# Reading mutations in a minibinder against Larkinella ketosteroid isomerase

The starting design is a helical minibinder of 68 residues that lays its first helix across its target, ketosteroid isomerase from Larkinella. All structures here are computed models, and all binding outcomes are predictions drawn from them, not measurements.

Target sequence: MDRHVDYLKLLHRAYEAFNARDIDSVLALMHPDVAWPNGWEGGYVQGHDAVRDYWTRQWQQLDPRVTPVSFHLRPGGEIEVDVHQFVKDREGNVVADSHVKHIYTLENGKIRTMVIE

Starting binder sequence: SPEFSLAQLQQMQIFLLVMKMRFKKQARDYQKEGYSAEEAKAIVRKTEEFKKYARIKAKVERQLKLHQ

Here is the predicted structure of the unmutated complex.
């Protein structure tokens, strides 16, 4: 884990950029070899191109809004985020209004992995 | 042993719900064009999008059983 990175500032920026659909700003906070969960097919997508493709396709179907509620640094160095996810379909119907945990690892000051718990 | 965690499967269920609602709307749109309910469903079920949805749905159902 990169001990010189302010993970709160980094992750707040990531959620803010995601909610703004600013893909380039979110990817700039991610390691080139980032592993991100594939919520459509399961498993993970790897790297900037795959994440961009995955989110672009997701937003054709969904309108997610993800709000970090609390942050907790785990003893192993992972960052646990309690996230309120508020998801609509493209017609405005709410299809999820729930909390989920996002577990991050960082490498070289960038998001290396995210795991949903 | 399961390939996906319960949390991952729950996220996949959100996508499946949205796709299900979208296919229902597509079928209703065909009915507005004069197709019967059965004809409209048959048309939607032949699409590649629906076939992919069905495969993912079956996989999620199988994986949920493994978490018993």
């Amino acid at each position: 884990m990169d001990r010189h990175v302010d993970y709160l500032k980094l992750l707040h920026r990531a959620y803010e950029a995601f909610n703004a659909r600013d893909i380039d700003s979110v990817l700039a906070l991610m390691h080139p070899d980032v592993a991100w969960p594939n919520g459509w097919e399961g498993g993970y997508v790897q790297g900037h191109d795959a994440v961009r493709d995955y989110w672009t396709r997701q937003w054709q179907q969904l309108d997610p809004r993800v709000t970090p509620v609390s942050f907790h640094l785990r003893p192993g160095g992972e960052i646990e985020v309690d996230v309120h996810q508020f998801v609509k379909d493209r017609e405005g119907n709410v299809v999820a209004d729930s909390h989920v945990k996002h577990i991050y690892t960082l490498e070289n000051g960038k998001i290396r992995t995210m795991v949903i718990e | 042993s399961p390939e996906f965690s319960l949390a991952q499967l729950q996220q996949m269920q959100i996508f499946l719900l949205v796709m299900k609602m979208r296919f229902k709307k597509q079928a209703r749109d065909y009915q507005k064009e004069g197709y019967s309910a059965e004809e409209a469903k048959a048309i939607v079920r032949k699409t590649e999008e629906f076939k992919k949805y069905a495969r993912i749905k079956a996989k999620v159902e199988r994986q949920l059983k493994l978490h018993q």

Along that helix, binder Ala7, Gln11, Ile14 and Leu17 meet the target's strands, while binder Met12, Phe15, Val18 and Met19 span the surface from the target's Trp40 loop to its Gln61 and Leu62. The third helix reaches the same loop, where binder Lys52 forms a salt bridge with target Glu41. Each step makes one binder mutation in the best design so far and is judged against that design.

## p.Phe15Ser

What happens when serine replaces binder Phe15, whose ring rests against target Gly39, Trp40, Gln58 and Leu62?

Predicted affinity decreases sharply, and the starting design stays. Serine touches target Trp40 and hydrogen bonds to the Gly39 backbone, but does not reach Gln58 or Leu62. The new bond probably cannot repay the loss of so much buried nonpolar surface.

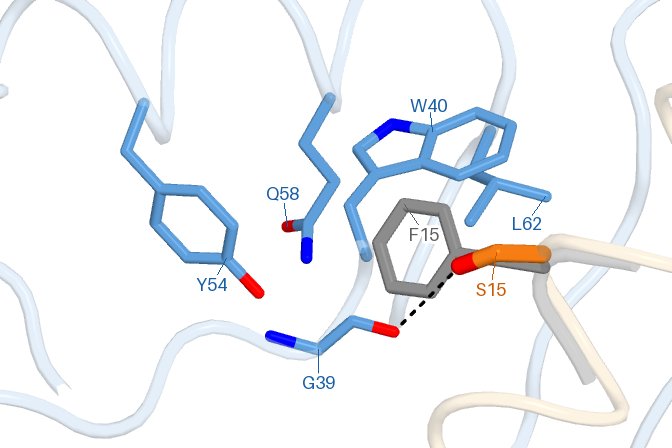
The p.Phe15Ser site, with the old side chain gray, the new one orange, and target Gly39, Trp40, Tyr54, Gln58 and Leu62 blue. Throughout, dashed lines are the polar contacts of just the one model drawn; only those that persist from model to model count as bonds in the text.

## p.Phe4Gln

Binder Phe4 sits in a loop and leans on target Gly42. How does glutamine fare there?

It ranks about the same and is not kept. Glutamine retains that contact and, like binder Gln8 in this model, hydrogen bonds to the backbone of target Gly43. Contacts with target Glu91 and Asn93 disappear elsewhere, so gains and losses may cancel.

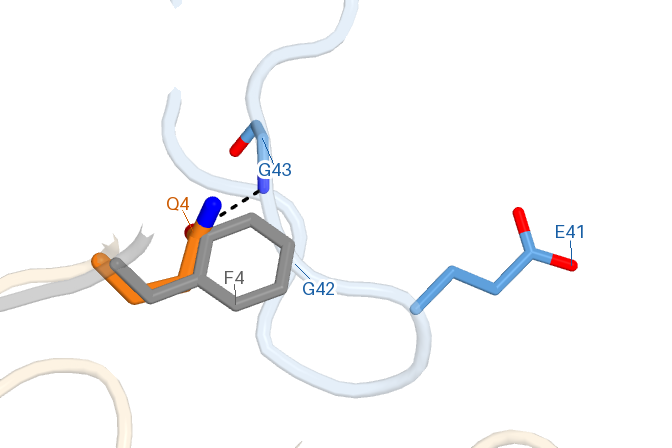
The p.Phe4Gln site with target Glu41, Gly42 and Gly43.

## p.Val18His

On the first helix, binder Val18 touches target Gln61, Leu62, Asp89 and Val95. What does histidine do in its place?

The mutation is expected to hurt, so valine stays. Histidine hydrogen bonds to target Gln61 and still meets Leu62, but loses Asp89 and Val95. The third helix also gives up some contact with target Trp40, suggesting that the larger, polar ring shifts how the binder sits.

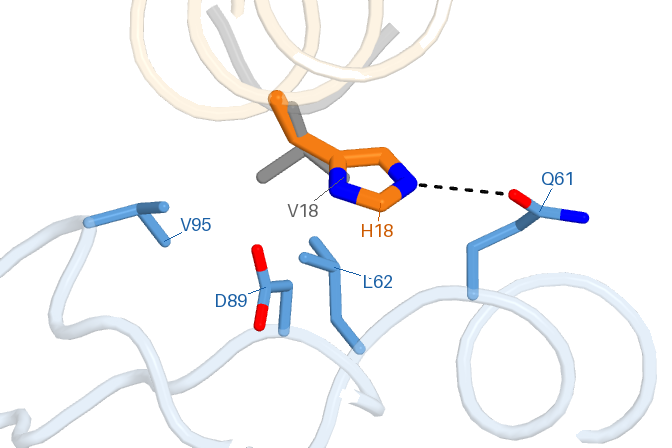
The p.Val18His site with target Gln61, Leu62, Asp89 and Val95.

## p.Arg22Asn

Binder Arg22, a turn farther along, lies against target Gln61 and hydrogen bonds to it. What if it becomes asparagine?

Predicted affinity is essentially unchanged, and the mutation is set aside. Asparagine keeps the hydrogen bond without the packing, so arginine's length and charge appear dispensable.

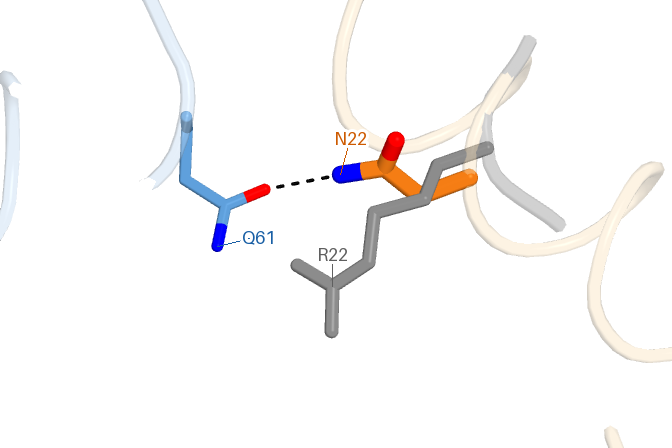
The p.Arg22Asn site with target Gln61.

## p.Ala7Leu

Early in the first helix, binder Ala7 sits against target strand residues Ile116 and Glu117. How does leucine compare?

It ranks far worse, and alanine stays. The variant cannot be placed reliably on the target, so its contacts are unknown. A plausible inference is that the helix passes too close to the strand to fit much more than a methyl group.

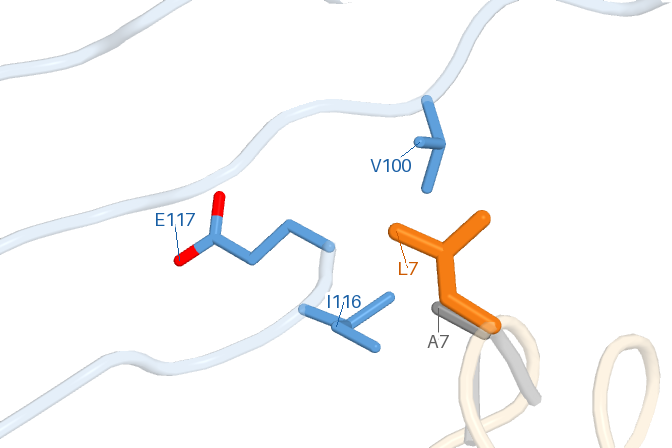
The p.Ala7Leu variant laid onto the earlier design's pose, with target Val100, Ile116 and Glu117.

## p.Met19Leu

What follows when leucine replaces binder Met19, a first-helix residue touching target Trp40 and Gln61?

The ranking hardly moves, so methionine remains. Leucine keeps the contact with target Trp40 and loses Gln61. Nonpolar cover for the tryptophan may be all this position needs to supply.

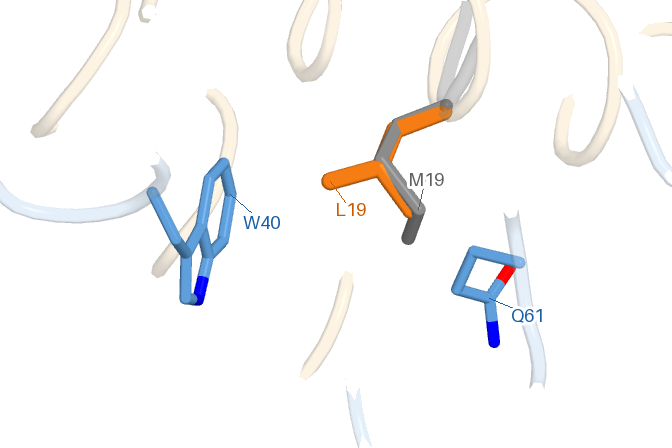
The p.Met19Leu site with target Trp40 and Gln61.

## p.Tyr53Arg

Binder Tyr53 reaches target Trp40 from the third helix. What is the effect of arginine here?

It is expected to make little difference and is not adopted. Arginine finds no lasting partner on the target, and a few first-helix contacts lapse. Binder Arg28, however, gains a salt bridge to target Glu91, which may offset those losses.

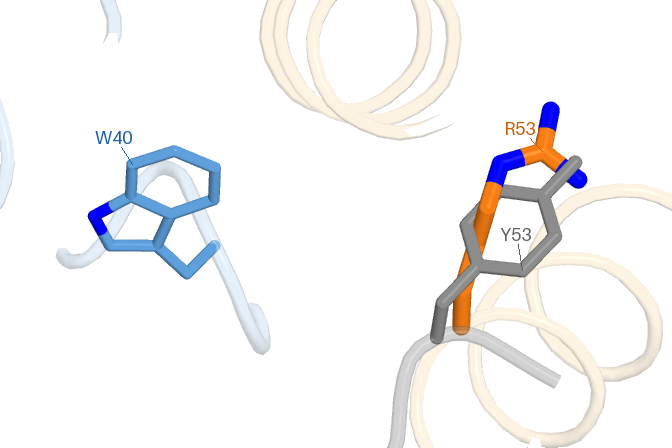
The p.Tyr53Arg site with target Trp40.

## p.Arg22Lys

How does lysine compare with binder Arg22, which both touches and hydrogen bonds to target Gln61?

Predicted affinity increases, making this the best design so far. Lysine only grazes target Gln61 in this model, so the contacts do not explain the gain. Together with the neutral asparagine result, it suggests that close packing here is unnecessary.

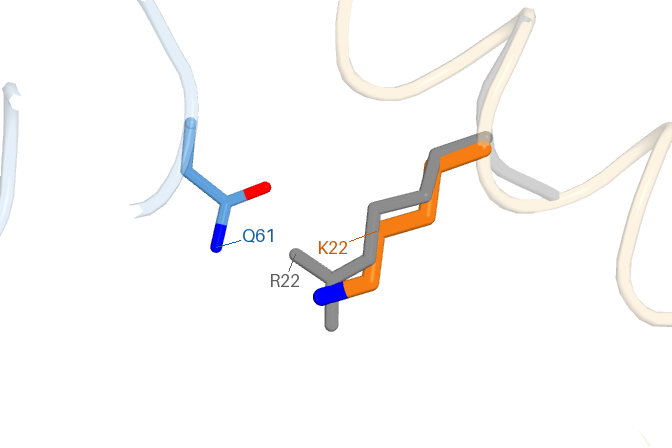
The p.Arg22Lys site with target Gln61.

## p.Ile56Trp

In the design now carrying Lys22, binder Ile56 on the third helix rests on target Trp40. What does tryptophan bring?

The variant ranks worse, and isoleucine stays. The new ring contacts target Trp40 and Glu41 and hydrogen bonds to the Trp40 backbone. Meanwhile, binder Met12 loses target Glu41 and Gly42, and binder Leu16 loses target Trp40. The added bulk seems to make its contacts at the first helix's expense.

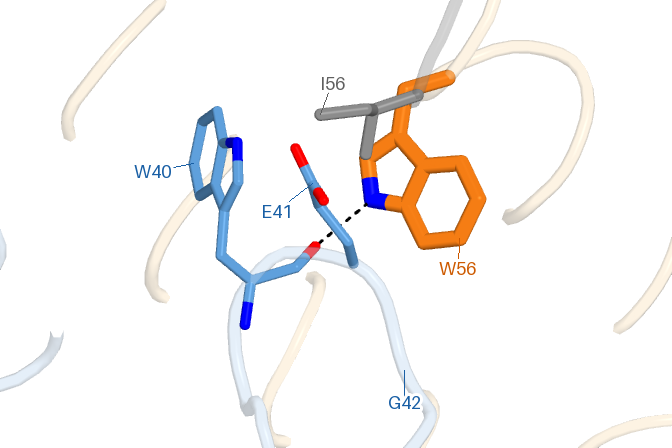
The p.Ile56Trp site with target Trp40, Glu41 and Gly42.

## p.Met12Tyr

Binder Met12 extends from the first helix along target Trp40, Glu41 and Gly42. What happens with tyrosine instead?

A large decrease in predicted affinity follows, so methionine is retained. Tyrosine keeps only target Gly42. Binder Phe15 also parts from target Gln58 and Leu62, and binder Ala7 from target Ile116. A rigid ring probably cannot follow the loop as flexible methionine does.

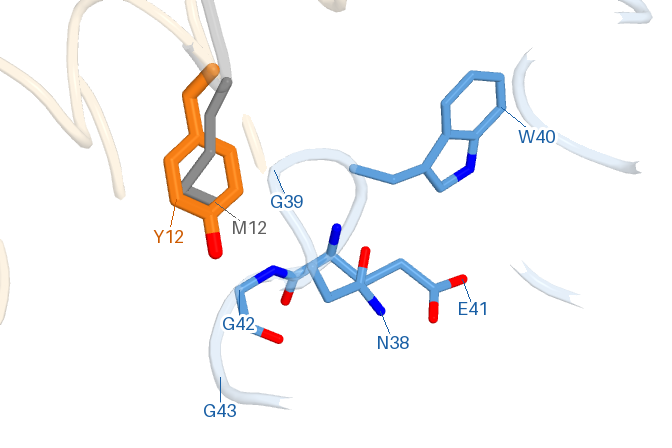
The p.Met12Tyr site with target residues Asn38 through Gly43.

## p.Leu17Ile

On the first helix, binder Leu17 touches target Val95. How does its isomer isoleucine perform?

The two rank about level, and leucine stays. Isoleucine meets the same valine, and binder Ile56 picks up target Glu41. This nonpolar contact appears indifferent to where the side chain branches.

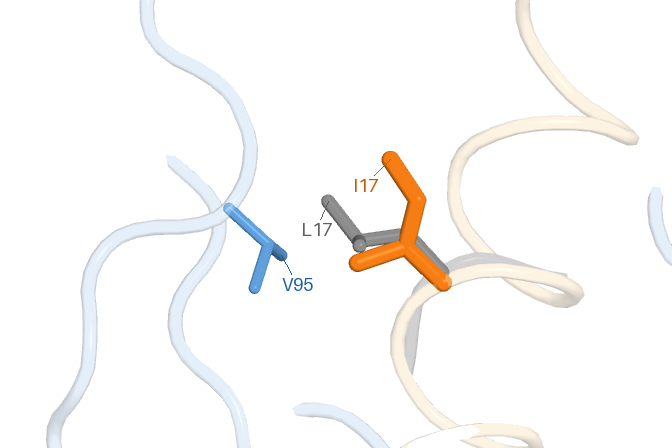
The p.Leu17Ile site with target Val95.

## p.Ile14Thr

What comes of putting threonine at binder Ile14, where the first helix meets target strand residue Ala96?

It is expected to hurt badly and is dropped. Threonine touches target Val95 instead, while binder Leu16, Tyr53 and Ile56 all lose target Trp40. Binder Ser5 gains a hydrogen bond to the backbone of target Ile116. These scattered changes suggest that the larger, nonpolar isoleucine helps set the angle of the whole binder.

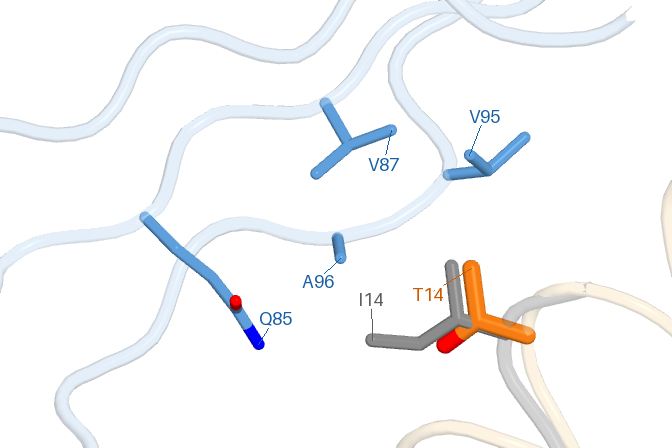
The p.Ile14Thr site with target Gln85, Val87, Val95 and Ala96.

## p.Phe15Trp

In the best design so far, binder Phe15 contacts target Trp40, Gln58, Gln61 and Leu62. What changes with tryptophan?

The design ranks better, and Trp15 is carried forward with Lys22. The indole keeps target Trp40, Gln58 and Leu62 and, though it misses Gln61 here, extends to Tyr54 and Arg57 on the target's helix. The broader ring likely fills this hollow more completely.

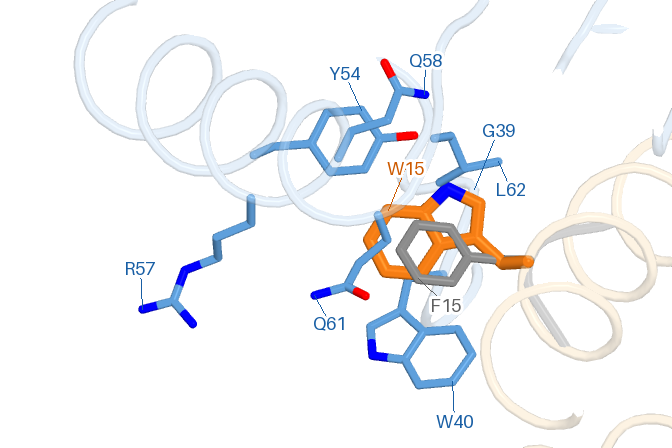
The p.Phe15Trp site with target Gly39, Trp40, Tyr54, Arg57, Gln58, Gln61 and Leu62.

## p.Ala7Met

How does unbranched methionine fare in place of binder Ala7, next to target Ile116 and Glu117?

Predicted affinity decreases steeply, and alanine is kept. As with leucine, modeling yields no trustworthy bound arrangement. Since a flexible chain also does poorly, lack of room is the likely obstacle.

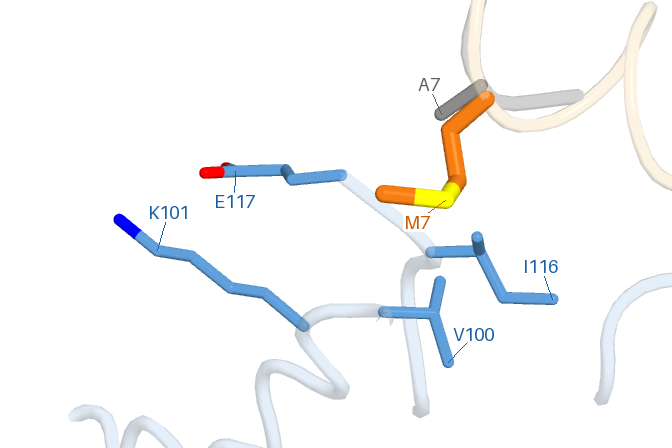
The p.Ala7Met variant laid onto the earlier design's pose, with target Val100, Lys101, Ile116 and Glu117.

## p.Val18Ala

Binder Val18 still meets target Gln61, Leu62, Asp89 and Val95. What if it becomes alanine?

This mutation is expected to help, and Ala18 joins Trp15 and Lys22 in the best design so far. Alanine touches only target Leu62, but binder Trp15 now reaches target Gln61. A smaller neighbor may let the indole settle more closely, and a preference for small size would also fit the poorer result with histidine.

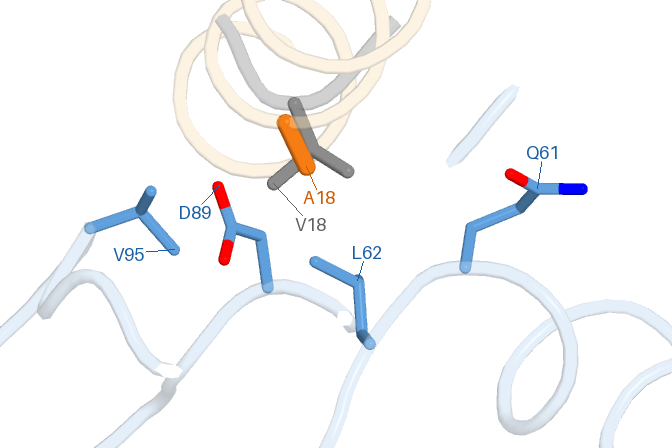
The p.Val18Ala site with target Gln61, Leu62, Asp89 and Val95.

## p.Glu49Arg

Binder Glu49, on the third helix, only brushes target Gln61. What does reversing its charge with arginine do?

The variant ranks worse, so glutamate stays. Arginine makes no consistent target contact, and binder Lys22 comes to rest against target Gln61, neither of which explains the decline. Longer-range repulsion, perhaps from target Arg57, is one possibility.

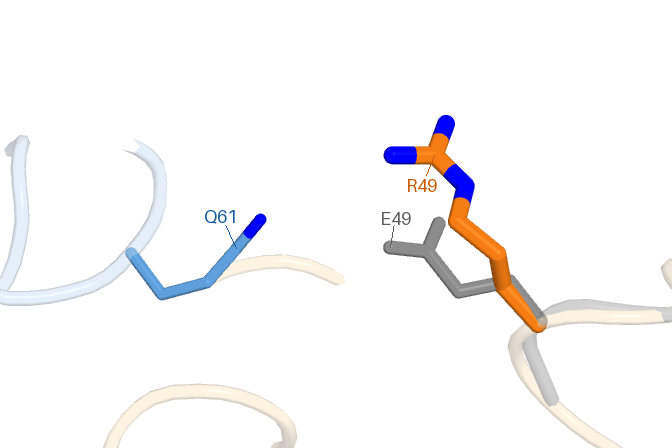
The p.Glu49Arg site with target Gln61.

## p.Trp15Phe

Binder Trp15 now touches target Gly39, Trp40, Tyr54, Arg57, Gln58, Gln61 and Leu62. How does phenylalanine compare with binder Ala18 in place?

Predicted affinity decreases, and tryptophan remains. The smaller ring loses target Gly39, Tyr54 and Arg57, supporting the inference that tryptophan's advantage lies in its reach.

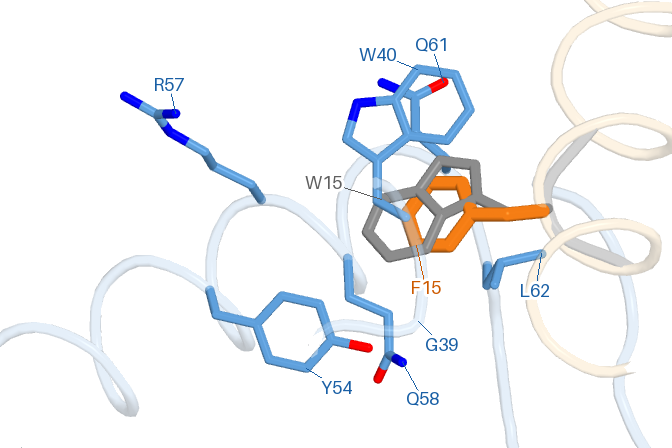
The p.Trp15Phe site with target Gly39, Trp40, Tyr54, Arg57, Gln58, Gln61 and Leu62.

## p.Trp15Leu

What happens when leucine replaces binder Trp15, which bridges the target's Trp40 loop and the helix bearing Tyr54?

It ranks far worse and is not kept. Leucine reaches only target Trp40, Gln61 and Leu62. Binder Leu16 and Tyr53 lose target Trp40, binder Ala18 loses target Leu62, and binder Lys52 ends up near the similarly charged target Arg57. Nonpolar character alone seems insufficient without a broad ring.

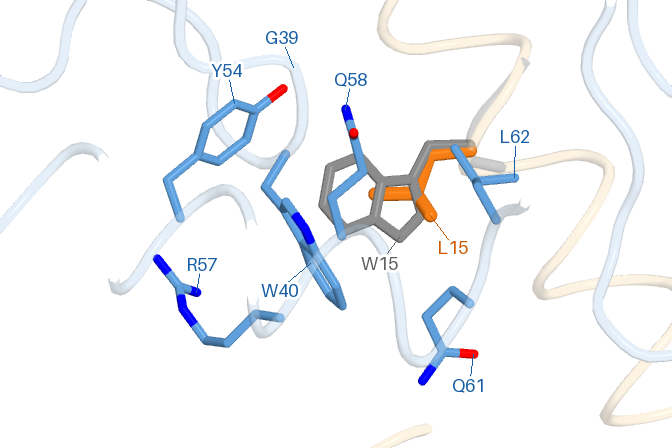
The p.Trp15Leu site with target Gly39, Trp40, Tyr54, Arg57, Gln58, Gln61 and Leu62.

## The design with p.Phe15Trp, p.Val18Ala and p.Arg22Lys

The best design overall carries these three mutations. It ranks far better than the start, and its interface is modeled with confidence.

Final binder sequence: SPEFSLAQLQQMQIWLLAMKMKFKKQARDYQKEGYSAEEAKAIVRKTEEFKKYARIKAKVERQLKLHQ

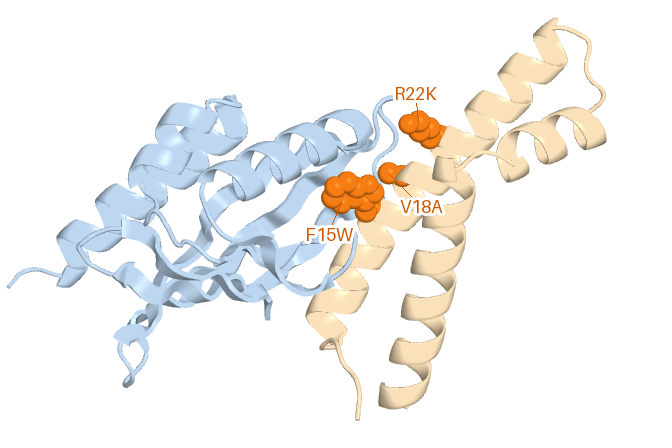
The final complex, with the target pale blue, the binder pale orange and the side chains that differ from the start as orange spheres.

## What does this target want from a binder?

The predictions favor a first helix anchored by a broad aromatic ring at binder position 15, between the target's Trp40 loop and the neighboring helix. Tryptophan ranks above phenylalanine, while leucine and serine are expected to hurt greatly. Around that anchor, the models prefer alanine at binder positions 7 and 18, flexible methionine at 12 and nonpolar isoleucine at 14.

In the final model, binder Leu16, Met19, Tyr53 and Ile56 gather around target Trp40. Binder Gln11 and Lys22 hydrogen bond to target Gln85 and Gln61, respectively, and binder Arg28 and Lys52 form salt bridges with target Glu91 and Glu41. Lysine ranks best at binder position 22, for unclear reasons, while positions 4, 17, 19 and 53 each tolerate the one substitution tried.

The predictions argue against larger side chains at binder position 7, tyrosine at 12, threonine at 14, histidine at 18, arginine at 49 and tryptophan at 56. New hydrogen bonds from positions 15, 18 and 56 all come with lower predicted affinity, so the models favor preserving the fit of the first helix over adding a polar contact that disturbs it.